# Fitting a helical minibinder to a glyoxalase-family protein

How can a small helical protein grip a surface that is part oily and part charged? The target here, a glyoxalase/bleomycin resistance protein/dioxygenase from Actinomycetes, offers strands bearing hydrophobic side chains beside loops rich in acidic ones. Covering the first kind sheds water favorably, but burying the second is costly without polar partners.

Target sequence: MSPVRAGLSVVAFGNTGEMIGTLRSIVLDCRDPAALAAFYAELLGGDVTTEDDTWVVVTDPAGRRVACQYSPEHEPPDFPDPQGSQQIHLDVEVDDPDAAQRRVLALGATRVPGAVEDKDFRVFRDPAGHPFCLVWGID

Starting binder, 79 residues: NENDSPLVREFMELVRRFNASEDAGEQQEIADRQYEVLDRSSIEELIQILRALQAYRNHPRAFPVTKRVQLALRRKRAQ

The binder meets this site mainly through helices 2 and 4. All structures and changes in binding described here are computed, not measured. Each design mutates the binder and is compared with the best design so far, initially the starting sequence.

## Serine at 24, tyrosine at 64

What happens with serine in place of Ala24 and tyrosine in place of Pro64?

Prediction: The modelled interaction gets stronger. On helix 4, proline touched only the target's Phe121, while tyrosine also reaches Phe79 and Val123. Ser24, on helix 2, just grazes target Ala115. Wider hydrophobic coverage is a plausible cause, though the mutations are not tested apart. Both are kept.

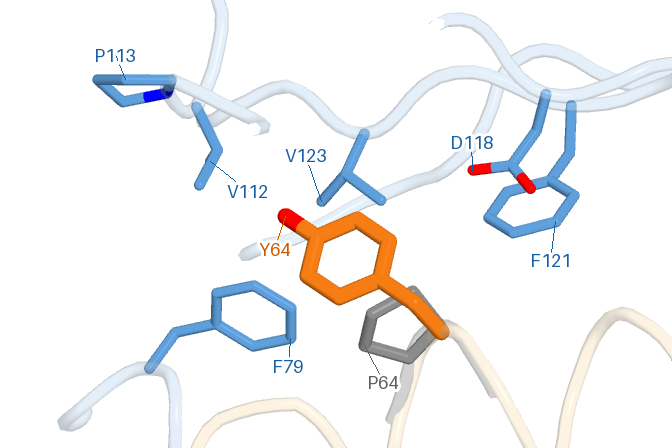
Tyrosine in place of Pro64 near Phe79, Phe121 and Val123, with the old side chain gray, the new one orange and target residues blue. Dashes in these pictures mark polar contacts in a single prediction; a bond that most other predictions lack is treated as absent in the text.

## Tyrosine at 63

How does tyrosine in place of Phe63 fare?

Prediction: This design is less likely to bind, by the model. Phenylalanine, on helix 4, nestles against the target's Phe79, Gln86, His89, Val123 and Cys133. Tyrosine adds a hydrogen bond to His89 but loses Gln86 and Cys133, suggesting that its hydroxyl disturbs a close fit.

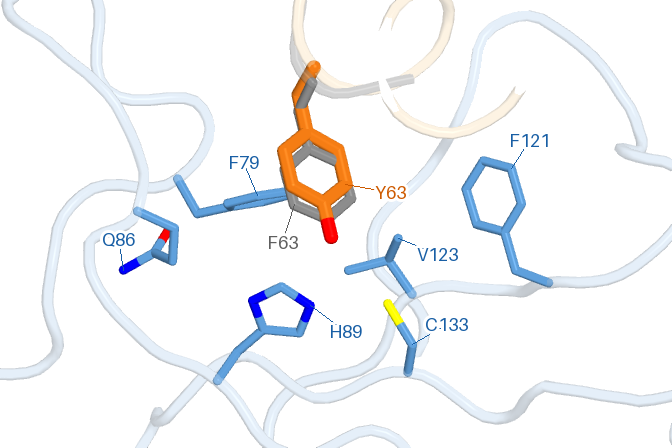
Tyrosine in place of Phe63, with target Phe79, Gln86, His89, Val123 and Cys133.

## Methionine at 27

What about methionine in place of Gln27?

Prediction: The modelled interaction strengthens. Both side chains rest on target Ala115 from helix 2, but nonpolar methionine may suit that methyl group better. Binder Tyr64 also gains a hydrogen bond to the backbone of target Pro113 and contact with Gly114. Met27 is carried forward.

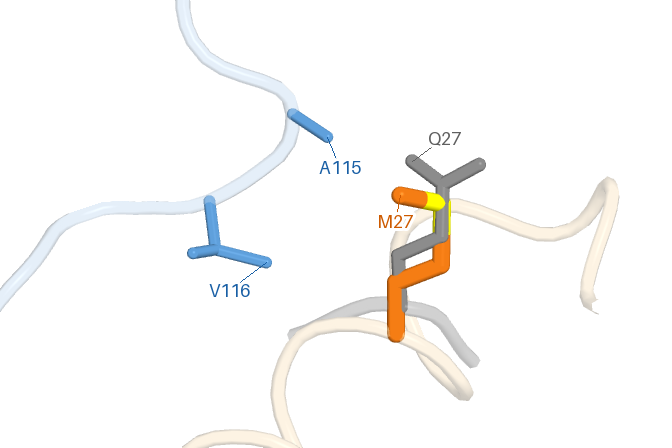
Methionine in place of Gln27, beside target Ala115 and Val116.

## Histidine at 58, arginine at 78

What comes of histidine in place of Asn58 and arginine in place of Ala78?

Prediction: The modelled interaction is about the same. Loop position 58 brushes target Pro82 either way. At the end of helix 4, arginine turns a glancing contact into a salt bridge with target Asp139, perhaps too exposed to water to add much. Neither mutation is kept.

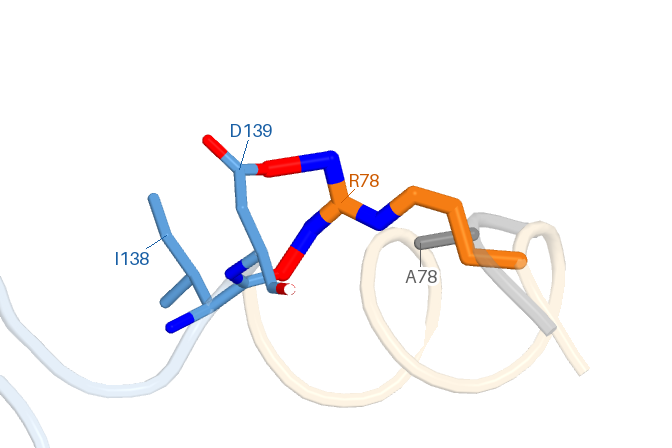
Arginine in place of Ala78, near target Ile138 and Asp139.

## Tryptophan at 64, arginine at 67

How does the binder respond to tryptophan in place of Tyr64 and arginine in place of Lys67?

Prediction: By the model, it is less likely to bind. Tryptophan covers more of the target but gives up the hydrogen bond to Pro113. On helix 4, arginine retains lysine's salt bridge with target Asp91, yet loses its hydrogen bond to His89 and its contact with Cys133. Either mutation could be responsible.

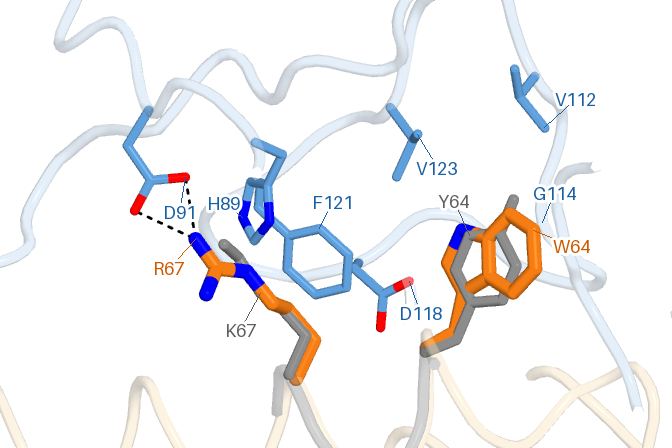
Tryptophan in place of Tyr64 and arginine in place of Lys67, with target His89, Asp91, Val112 and Phe121.

## Isoleucine at 27, glutamate at 75

What follows from isoleucine in place of Met27 and glutamate in place of Arg75?

Prediction: The modelled interaction gets much weaker. Isoleucine still touches target Ala115. Glutamate, on helix 4, pairs with target Lys119 but abandons arginine's salt bridge with Asp120 and its contact with Ile138. Binder Asp39 also loses its bridge to Lys119. Extra negative charge may suit this acidic region poorly, although isoleucine could contribute.

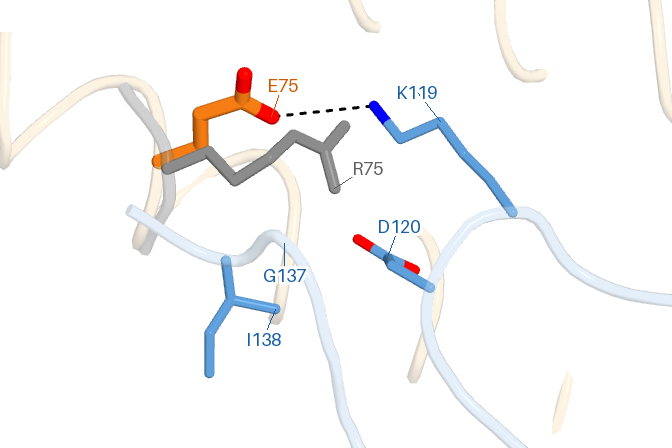
Glutamate in place of Arg75, among target Lys119, Asp120, Gly137 and Ile138.

## Serine at 62

Does serine in place of Ala62 matter?

Prediction: The design is about as likely to bind, by the model. Neither side chain at this helix 4 position holds a steady target contact. Binder Tyr64 loses its hydrogen bond to target Pro113, so that bond seems dispensable. Ala62 stays.

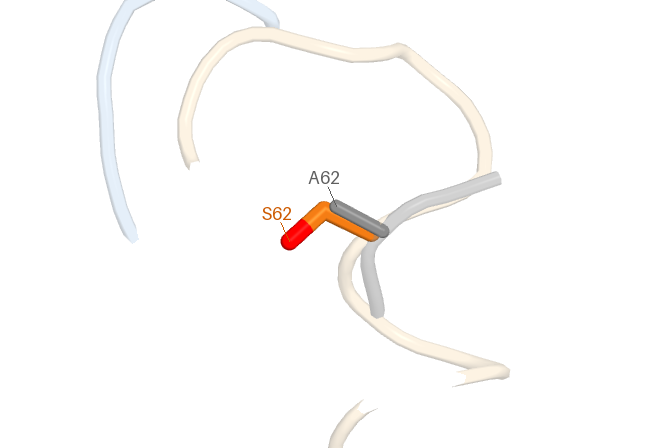
Serine in place of Ala62, with no target residue close enough to draw.

## Asparagine at 64

What does asparagine in place of Tyr64 do?

Prediction: The modelled interaction weakens. The small polar side chain holds on to target Phe121 but leaves Phe79, Gly114, Val123 and the Pro113 backbone. As the only mutation here, it supports the idea that this patch needs broad hydrophobic coverage.

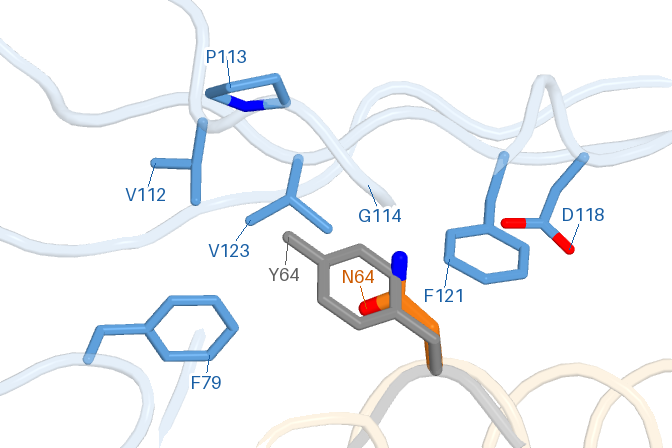
Asparagine in place of Tyr64, with target Phe79, Gly114, Phe121 and Val123.

## Glutamate at 51

What is the effect of glutamate in place of Arg51?

Prediction: The modelled interaction is essentially unchanged. This helix 3 position has no lasting contact with the target before or after, which probably explains why reversing its charge is tolerated. Arg51 remains.

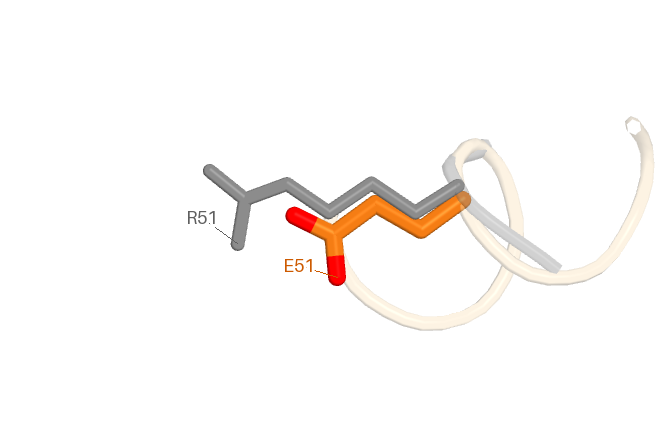
Glutamate in place of Arg51, with no target residue near enough to show.

## Methionine at 64, glycine at 78

How about methionine in place of Tyr64 and glycine in place of Ala78?

Prediction: Binding becomes less likely, by the model. Methionine keeps target Phe79, Phe121 and Val123 but loses Pro113 and Gly114. Glycine, like alanine, scarcely touches the target. A flexible chain may pack less well than a ring, or glycine may loosen the helix end.

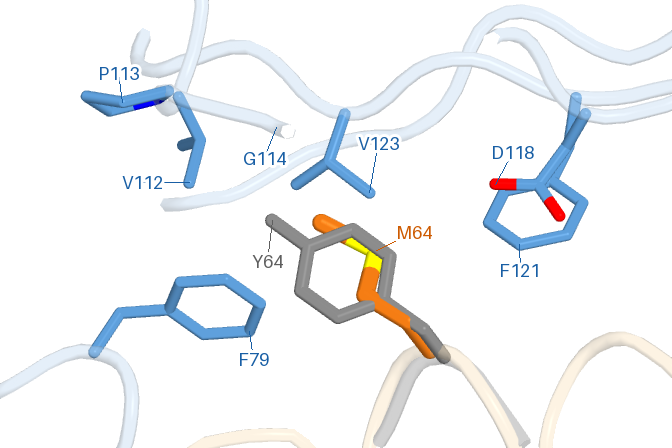
Methionine in place of Tyr64, near target Phe79, Pro113, Gly114, Phe121 and Val123.

## Methionine at 64, glutamate at 67

And methionine in place of Tyr64 with glutamate in place of Lys67?

Prediction: This design is far less likely to bind, by the model. Glutamate puts a negative charge beside target Asp91, where lysine made a salt bridge, and loses His89 and Cys133. Methionine now reaches only target Phe121 and Val123. The drop exceeds that of the previous Met64 design, pointing toward charge repulsion.

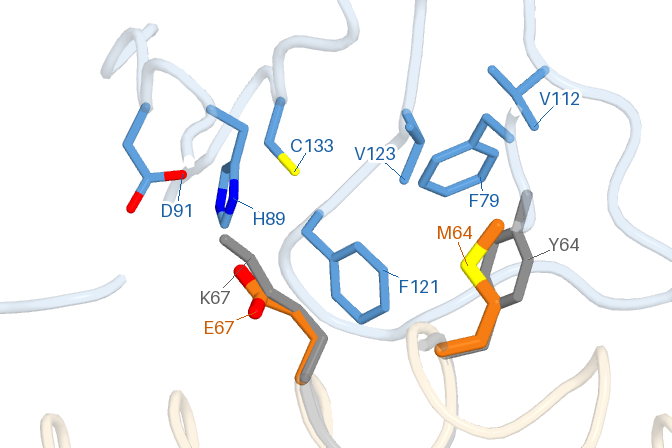
Methionine in place of Tyr64 and glutamate in place of Lys67, with target His89, Asp91, Phe121 and Cys133.

## Methionine at 74, arginine at 78

What happens with methionine in place of Arg74 and arginine in place of Ala78?

Prediction: The modelled interaction grows stronger. On helix 4, position 74 trades a salt bridge with target Asp91 for hydrophobic contact with Ile138, while Arg78 only skims Ile138 and Asp139. Binder Tyr35 gains a hydrogen bond to target Asp120. The earlier Arg78 design was neutral, which hints at methionine without isolating it. Both mutations are kept.

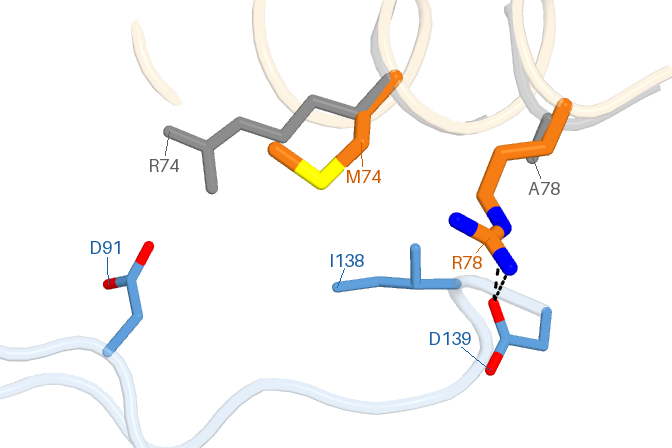
Methionine in place of Arg74 and arginine in place of Ala78, with target Asp91, Ile138 and Asp139.

## Alanine at 35, valine at 67

What results from alanine in place of Tyr35 and valine in place of Lys67?

Prediction: The modelled interaction weakens sharply. From helix 2, tyrosine made hydrogen bonds to target Asp118, Asp120 and the Lys119 backbone, all beyond alanine's reach. Valine touches only target Phe121, no longer serving His89, Asp91 or Cys133. Either loss of polar contacts could be costly.

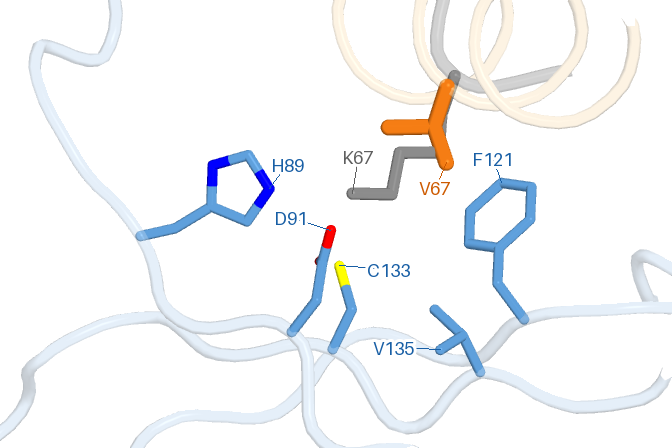
Valine in place of Lys67, with target His89, Asp91, Phe121 and Cys133.

## Glycine at 32, methionine at 67

How do glycine in place of Asp32 and methionine in place of Lys67 fare?

Prediction: The binder is less likely to bind, by the model. Methionine preserves lysine's contacts with target Phe121 and Cys133 but not its bonds to His89 and Asp91, suggesting that the charged tip matters. Glycine, however, removes a faint contact with target Lys119 and may destabilize helix 2, where Tyr35 loses part of its hold.

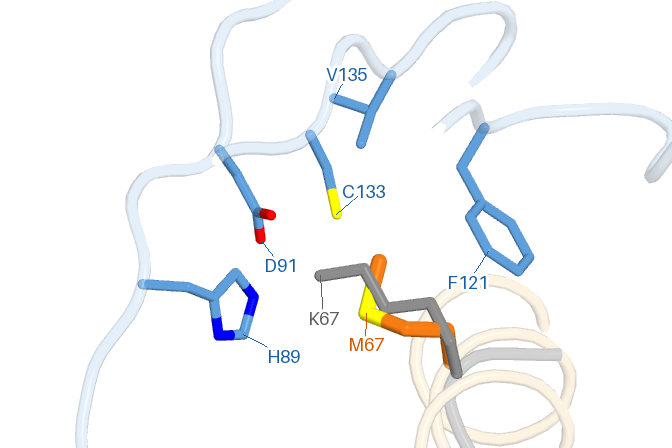
Methionine in place of Lys67, beside target His89, Asp91, Phe121 and Cys133.

## Tryptophan at 27, asparagine at 63

What about tryptophan in place of Met27 and asparagine in place of Phe63?

Prediction: The modelled interaction becomes much weaker. Tryptophan sits on target Ala115 as methionine did. Asparagine only brushes target Phe79 and Pro80, leaving Gln86, His89, Val123 and Cys133. The vacated pocket is the likelier cause, though tryptophan may share in it.

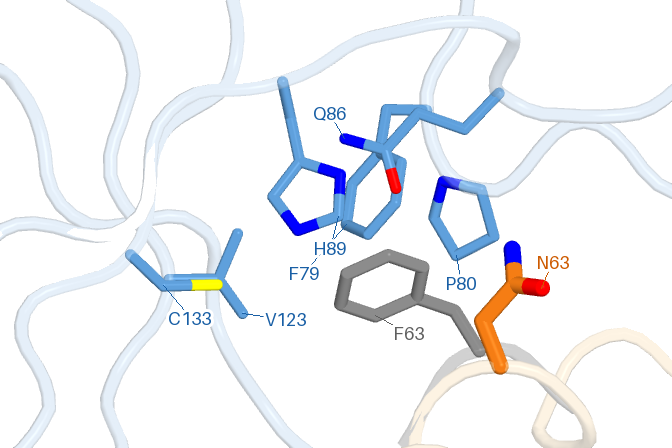
Asparagine in place of Phe63, with target Phe79, Gln86, His89, Val123 and Cys133.

## Tyrosine at 71

What changes with tyrosine in place of Leu71?

Prediction: By the model, binding is far less likely. On helix 4, tyrosine keeps leucine's contacts with target Asp120, Phe121 and Val135, adding Ile138 and a hydrogen bond to Asp91. These gains don't explain the result. The ring may crowd the interface, since binder Tyr35 loses target Asp120 and binder Tyr64 loses target Gly114.

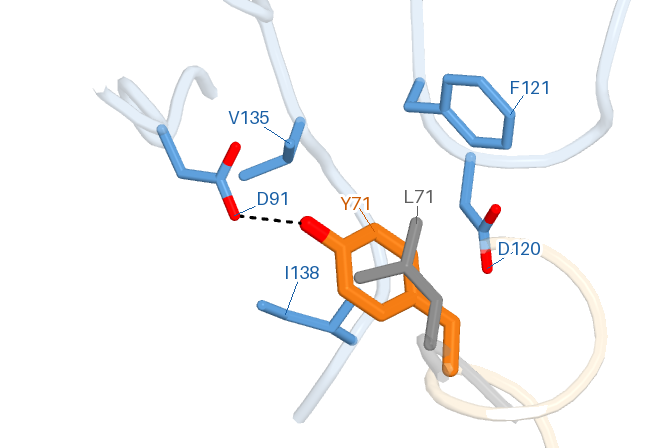
Tyrosine in place of Leu71, among target Asp91, Asp120, Phe121, Val135 and Ile138.

## The resulting binder

The best design overall carries Ser24, Met27, Tyr64, Met74 and Arg78. By the model, it is far more likely to bind than the starting design, and its interface is predicted with confidence.

Final sequence: NENDSPLVREFMELVRRFNASEDSGEMQEIADRQYEVLDRSSIEELIQILRALQAYRNHPRAFYVTKRVQLALMRKRRQ

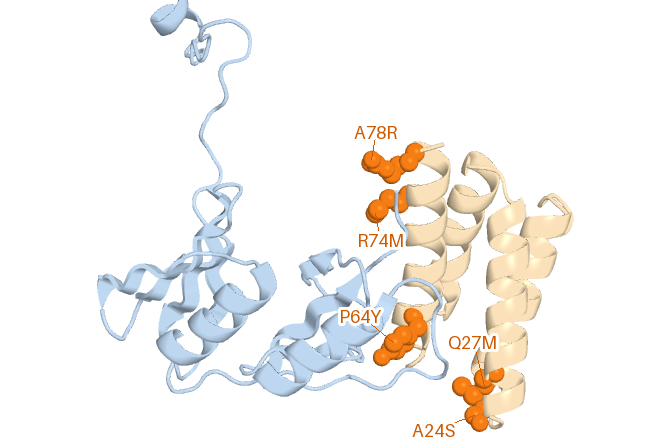
The whole final complex, with the target pale blue, the binder pale orange and side chains that differ from the start as orange spheres.

## What this target wants

The predictions favor close hydrophobic packing from helix 4: phenylalanine at binder position 63 against target Phe79, Val123 and Cys133, tyrosine at 64 over Phe79 and Phe121, and leucine at 71 against Phe121 and Val135. At the edges, they favor methionine at 27 on target Ala115 and, less certainly, methionine at 74 on Ile138.

The favored designs also supply polar partners: binder Lys67 for target His89 and Asp91, binder Tyr35 for the Asp118–Asp120 loop, and binder Arg75 for Asp120. These three are only ever changed alongside other mutations, so their individual weight is uncertain.

The predictions argue against small polar side chains at 63 or 64, tyrosine at 63 or 71, and probably negative charge at 67 or 75. An added hydrogen bond or salt bridge does not guarantee stronger modelled binding, especially if it disturbs the surrounding fit.